Interviewer: The target is a phage envelope protein from Enterobacteriaceae.

Target sequence: MELLVRLGHFFEQARSDADYATFANELRRHQVSYYIYFVSTGNMNFVMANDEVVSVKSARGLLRVRAEASHCLTRAAVIRHFARAINFEQYCRDLASAGVFKWIVDLEEETRHYWSKDNTLLYKECLMPP

Starting binder: MKIEPLGVSEDGGRVEFYFAVYKKEEIVLGFFISSSDGKLKVKYAEKYNPLNLRQKVPSSEETKKEVLEEAKKIAEEFLKQ

Co-folded model of the target and the binder:
């Protein structure tokens, strides 16, 4: 239970700071191997090195994910969010409209992959630690 | 038995719901889709747990059939909201 609260807190900090490196370091210290963000629900699943799963549920309203996915719209949303042209809330709305059902962050490879509902890879982001 | 919504997709006017289904704390159906026509159908099922991609879903057809009937009842109640 303490881990779930800490992970939820760290997620909130990363959103407000847009500081991936700090968030990733805290997740690694808690033995997180990768995590899944579900764009439609806002829920997160942290998968530990030992395959234990910690789920953090969001109170956010549902976003409908477009069935026809777009590589171009996915890339545009990612670029605008990285450039801080849109906040996290708009980023999720744009990703849903682009057809992104989930993104997966691998903390060992330091990558983020954006997936359609049919598991088509829409965009891959190489995450550069500071 | 527990059913976890994964999300909602939209194709034109058509809305599809995605779930993970558990029995006795064990995932037994990684993913299923309901149709907006009022009937729950499995359109897409994954070999892997959508909540932990390194874990395979146990694939006994008897277990899936048993779980699916109960999961349909729960999901129908969810969809009435």
């Amino acid at each position: 239970m303490e881990l779930l609260v800490r992970l939820g807190h760290f997620f909130e900090q990363a959103r407000s700071d847009a500081d991936y490196a700090t968030f990733a370091n805290e997740l690694r210290r808690h033995q997180v191997s990768y995590y899944i963000y579900f764009v439609s629900t806002g829920n997160m699943n942290f998968v530990m090195a030992n395959d234990e799963v910690v789920s953090v549920k969001s109170a956010r309203g549902l976003l409908r994910v477009r069935a026809e996915a777009s590589h171009c719209l996915t890339r545009a949303a990612v670029i605008r969010h990285f450039a801080r042209a849109i906040n996290f809330e708009q980023y999720c709305r744009d990703l849903a409209s682009a057809g992104v059902f989930k993104w997966i962050v691998d903390l060992e490879e330091e990558t983020r992959h954006y997936w359609s509902k049919d598991n088509t890879l829409l965009y891959k982001e190489c995450l550069m630690p500071p | 038995m527990k059913i976890e919504p994964l999300g909602v997709s939209e194709d034109g006017g058509r809305v599809e719901f995605y779930f993970a289904v558990y029995k006795k704390e064990e995932i037994v159906l990684g993913f299923f889709i309901s149709s907006s026509d009022g009937k729950l159908k499995v359109k897409y099922a994954e070999k892997y747990n959508p909540l932990n991609l390194r874990q395979k879903v146990p694939s006994s057809e008897e277990t899936k059939k048993e779980v699916l009937e109960e999961a349909k009842k729960i999901a129908e109640e969810f969809l009435k909201q």

Designer: Every structure here is computed, and every effect on binding is a judgement from a modelled interface rather than a measurement.

Interviewer: What do V15T and R54H do in the first trial?

Designer: They are predicted to diminish binding. The binder's loop residue Arg54 hydrogen-bonds to the target's Ser33, rests against Tyr34 and forms a salt bridge with Asp51. Histidine, shorter and mostly uncharged, only brushes target Asp51's fellow interface residue Asn119. Binder Val15 has little contact to lose, so I suspect R54H matters more. The starting design remains the reference, our best so far.

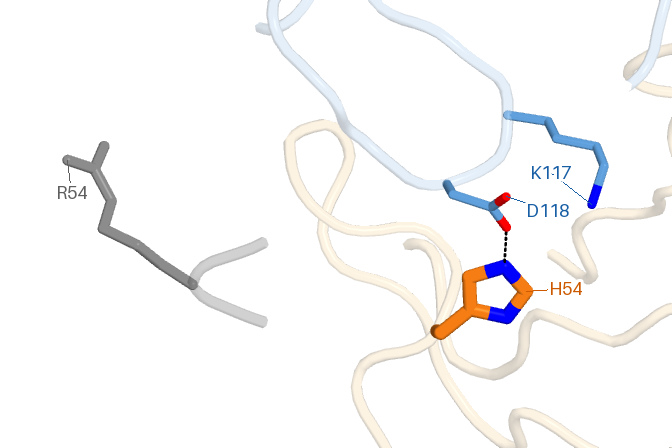
R54H, with the old binder overlaid on the new pose, shows the old side chain in gray, the new in orange, and target Lys117 and Asp118 in blue. Here and below, any dashes link polar atoms that lie close in one sampled model; the description keeps to bonds found in a majority of the models.

Interviewer: What about E10D, Y18N, L53M and R54Q together?

Designer: They are predicted to diminish binding sharply, leaving no reliable placement for the binder. In the reference, its Glu10 forms a salt bridge with target Arg64, and its Tyr18 lies against target Phe101 and Lys117. These change along with Leu53 and Arg54 in the loop, so no single edit can be blamed.

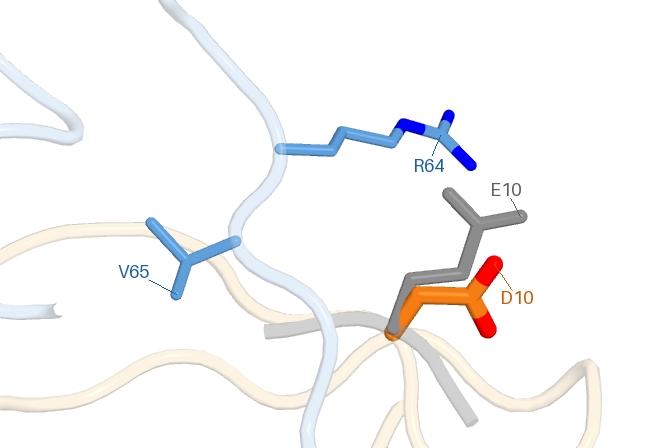
E10D is shown with target Arg64 and Val65.

Interviewer: And E4T with S9L, on the binder's first strand?

Designer: Again the prediction is greatly diminished binding, with no trustworthy arrangement of the chains. Threonine lacks the charge Glu4 uses to pair with target Lys57, and leucine may be too long where Ser9 meets target Lys117. Either could be responsible.

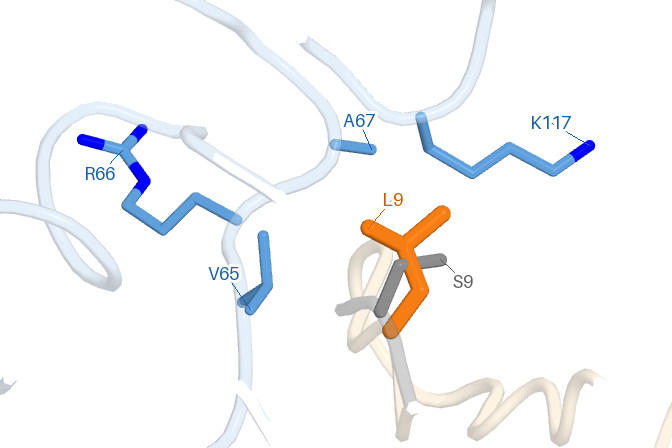
S9L is shown among target Val65, Arg66, Ala67 and Lys117.

Interviewer: How do E4D and R54F fare?

Designer: This pair is predicted to diminish binding. The shorter Asp4 trades the salt bridge with target Lys57 for a hydrogen bond to target Ser55, while Phe54 finds no lasting partner. New backbone hydrogen bonds to the target's Thr41 and Asn43 apparently don't compensate.

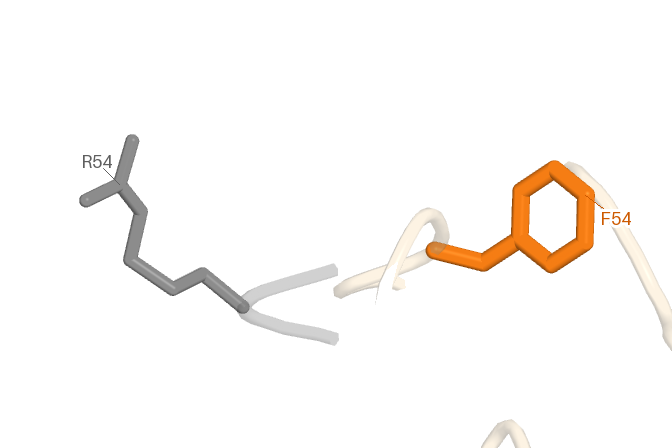
R54F is shown with the old binder overlaid on the new pose and no target residue near enough to draw.

Interviewer: Next come P5T and V8I.

Designer: Predicted binding diminishes, and the contacts don't explain why. Thr5 grazes target Thr41 and Asn43 just as proline does, and Ile8 keeps valine's backbone hydrogen bonds to target Ser40 and Val65.

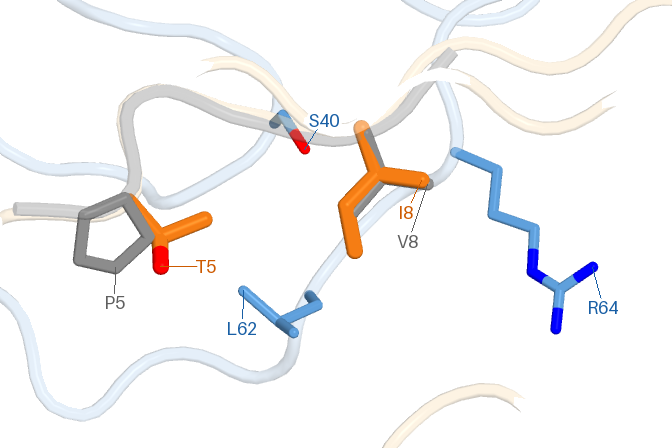
V8I and P5T are shown with target Ser40, Leu62 and Arg64.

Interviewer: What does R54I do alone?

Designer: It is predicted to diminish binding. The binder shifts, and isoleucine holds none of arginine's contacts with target Ser33, Tyr34 and Asp51. With this edit isolated, I infer that the site suits a long, positive side chain that can donate hydrogen bonds.

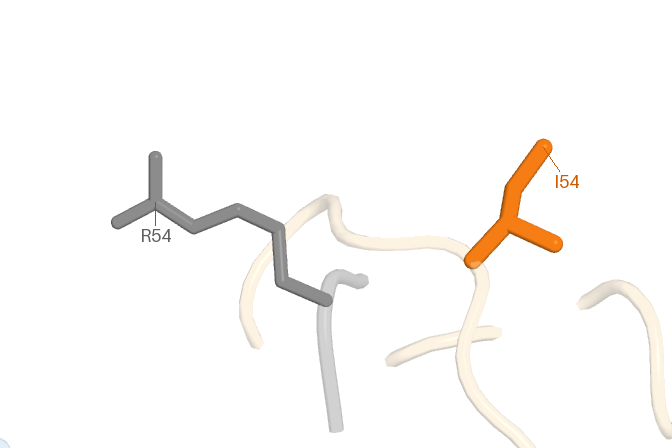
R54I is shown with the old binder superimposed on the new pose, without any target residue in drawing range.

Interviewer: And P5W?

Designer: It probably diminishes predicted binding, though this call is less certain. Tryptophan reaches target Leu62, which proline does not, but binder Ser9 moves from target Lys117 to Val65. Proline's backbone restraint may be worth more than the added hydrophobic contact.

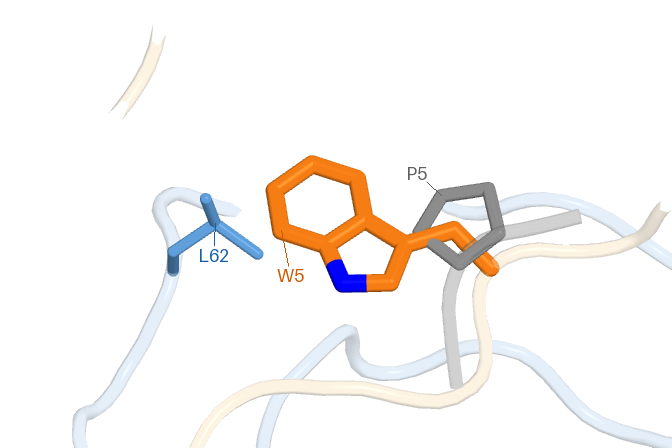
P5W is shown beside target Leu62.

Interviewer: What happens with P50F, L51V, L53P and Q55L in the binder's loop?

Designer: Together they are predicted to boost binding, and this becomes the reference. The binder repositions. Phe50 gains a backbone hydrogen bond to target Lys102, and Pro53 exchanges a backbone bond to target Tyr34 for packing against Lys102, Ile104 and Asn119. Leu55 reaches target Asp51, while Val51 gives up leucine's firm contact with target Phe38 and Asn45.

Binder Arg54 now pairs with target Asp106, and the backbone of binder Pro5 and Leu6 bonds to target Asn43 and Thr41, respectively. Proline may help shape the loop, but the credit belongs to the whole set.

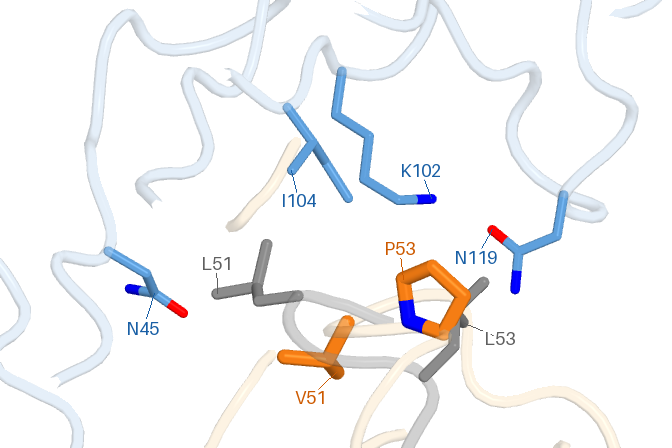
L53P and L51V are shown near target Asn45, Lys102, Ile104 and Asn119, with the old binder overlaid on the new pose.

Interviewer: What does N52D do to that loop?

Designer: Binding is predicted to diminish. Like asparagine, aspartate hydrogen-bonds to target Tyr34 and touches Ile36, and it adds packing against Tyr34. No lost contact explains the result, but a negative charge may be costly in these largely hydrophobic surroundings.

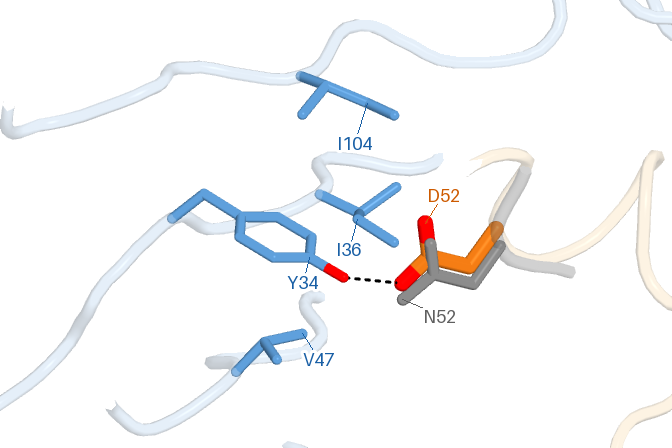
N52D is shown among target Tyr34, Ile36, Val47 and Ile104.

Interviewer: And R54V on the present reference?

Designer: It is predicted to diminish binding greatly. Arginine lies against target Tyr34 and forms the salt bridge with Asp106, whereas short, uncharged valine makes no stable contact. The binder's first strand also loses packing against target Lys57, Leu62 and Lys117, suggesting that Arg54 helps seat the whole binder.

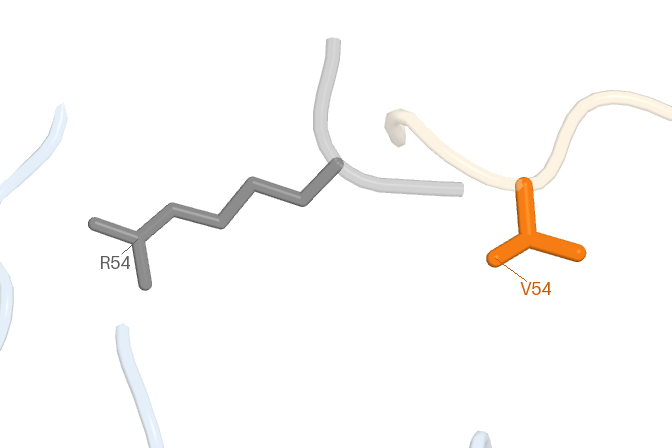
R54V is shown with the old binder laid over the new pose and no target residue close enough to appear.

Interviewer: What about Y22N, on the binder's second strand?

Designer: The model predicts severely diminished binding. Tyr22 hydrogen-bonds to target Asn45 and packs against both it and Ser55. Asparagine merely skims target Val53 and Ser55, and binder Glu4, Val8 and Glu25 lose contacts too. Polarity alone seems insufficient without the ring's reach and surface.

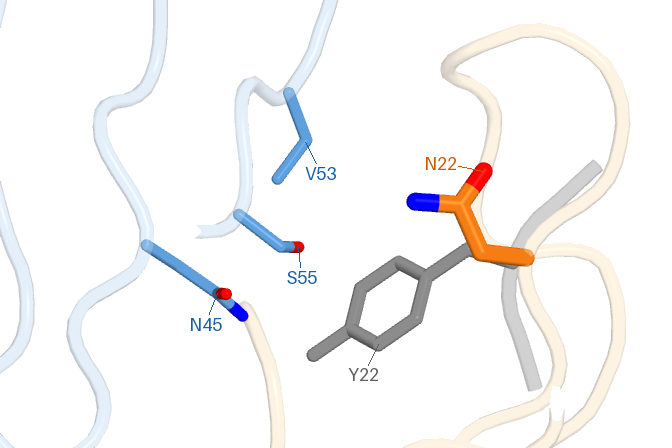
Y22N is shown with target Asn45, Val53 and Ser55.

Interviewer: How does S9V turn out?

Designer: It is predicted to boost binding and is carried forward. Serine packs only against target Lys117, while valine also meets Val65, Ala67 and Phe101. That apparently outweighs the loss of binder Tyr18's hydrogen bond to target Lys117. A compact, branched side chain suits both a strand and this hydrophobic patch. Leucine may have fitted less well, though it came paired with E4T.

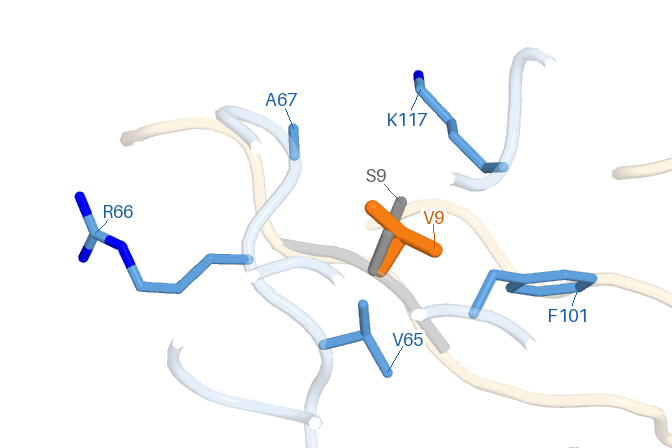
S9V is shown among target Val65, Arg66, Ala67, Phe101 and Lys117.

Interviewer: Now take E4K, E10N, R54K and F78M.

Designer: That combination is predicted to diminish binding steeply. Asn10 replaces the salt bridge to target Arg64 with a hydrogen bond. Lys54 still touches target Tyr34 but loses the bridge to Asp106, despite being positive. Lys4 loses the hydrogen bond to target Ser55 and the contact with Lys57, while Met78, in the binder's helix, keeps phenylalanine's contact with target Leu62. The lost charge pairs are plausible causes, but neither is isolated.

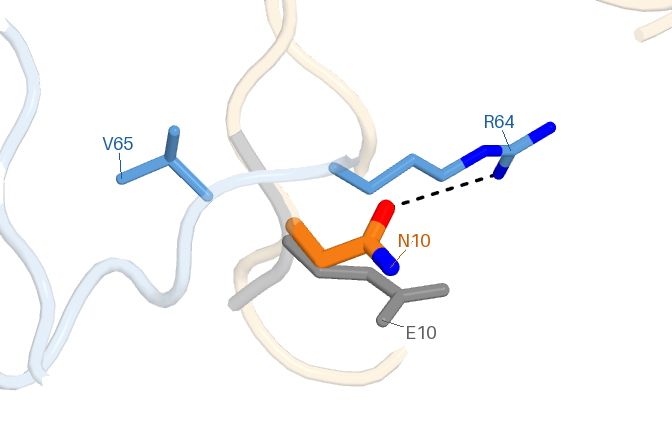
E10N is shown with target Arg64 and Val65.

Interviewer: What of E10Q with V15F?

Designer: They diminish predicted binding. Gln10 keeps the backbone bonds to target Val65 and Ala67, but offers Arg64 a neutral hydrogen bond in place of a salt bridge. Phe15 adds packing against that arginine. Glutamate's charge probably matters, although the phenylalanine could also carry a cost.

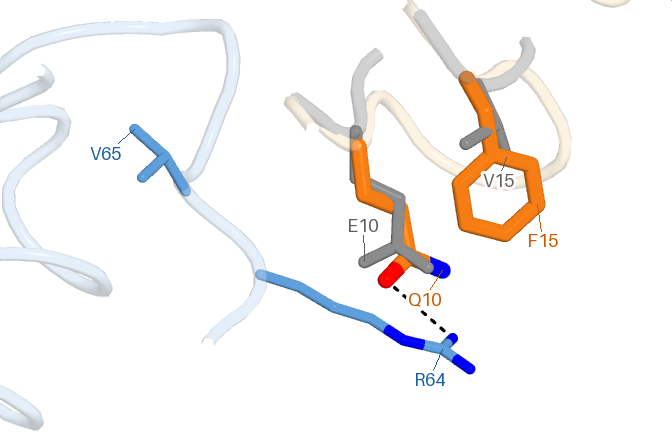
E10Q and V15F are shown beside target Arg64 and Val65.

Interviewer: And P5F?

Designer: This edit is predicted to diminish binding. Phenylalanine keeps the backbone bond to target Asn43 and adds packing against Thr41 and Leu62. However, binder Lys2 loses its hydrogen bond to target Ser55, and binder Tyr22 its packing against Asn45 and Ser55. As with tryptophan, a local gain may unsettle contacts elsewhere.

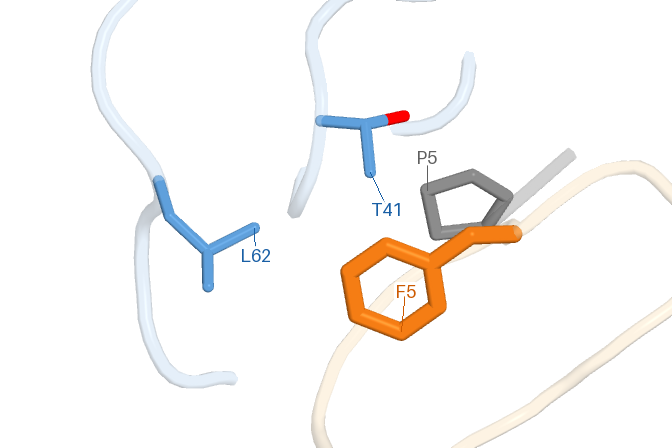
P5F is shown with target Thr41 and Leu62.

Interviewer: What do G7A and E26K do?

Designer: They are predicted to boost binding, giving a new reference. Gly7 hardly touches target Ser40 and Thr41, whereas alanine's methyl group meets target Phe101 and may also steady the strand. Binder residue 26 has no persistent target contact before or after. Alanine is the likelier contributor, though an effect of the charge reversal can't be excluded.

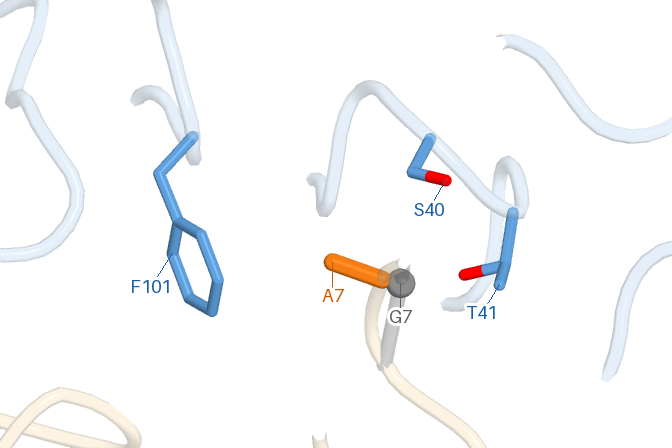
G7A is shown with target Ser40, Thr41 and Phe101.

Interviewer: Which design is best overall?

Designer: That one, carrying G7A, S9V, E26K, P50F, L51V, L53P and Q55L. It is predicted to bind far better than the start, with a confidently modelled interface.

Final binder: MKIEPLAVVEDGGRVEFYFAVYKKEKIVLGFFISSSDGKLKVKYAEKYNFVNPRLKVPSSEETKKEVLEEAKKIAEEFLKQ

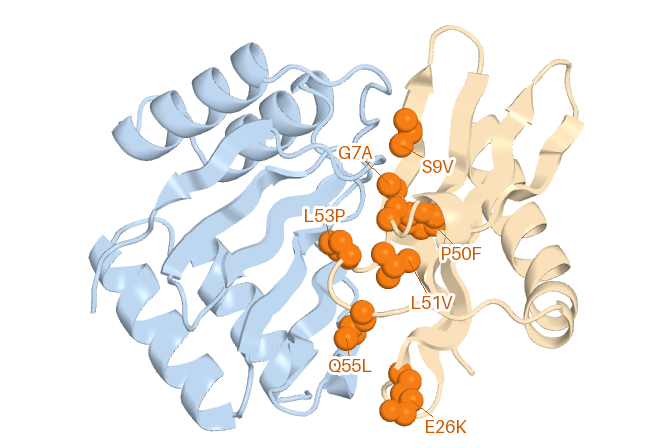
The final complex shows the target in pale blue, the binder in pale orange, and side chains changed from the start as orange spheres.

Interviewer: So what does this target want from a binder?

Designer: The predictions favor a first strand whose backbone bonds to target Ser40, Thr41, Asn43, Val65 and Ala67. On that strand they favor proline at position 5, compact hydrophobic residues at 7 and 9 against target Phe101, and probably glutamate at 10 opposite target Arg64. On the next strand, binder Tyr22 supplies an aromatic ring and a hydroxyl for target Asn45.

In the binder's loop, they favor Phe50, Val51, Pro53 and Leu55 as a set, neutral Asn52 beside target Tyr34 and Ile36, and Arg54 reaching target Asp106. They disfavor bulky rings at binder position 5, a negative charge at 52, shrinking Tyr22 and replacing Arg54. An added contact seems worthwhile only when the main anchors stay in place.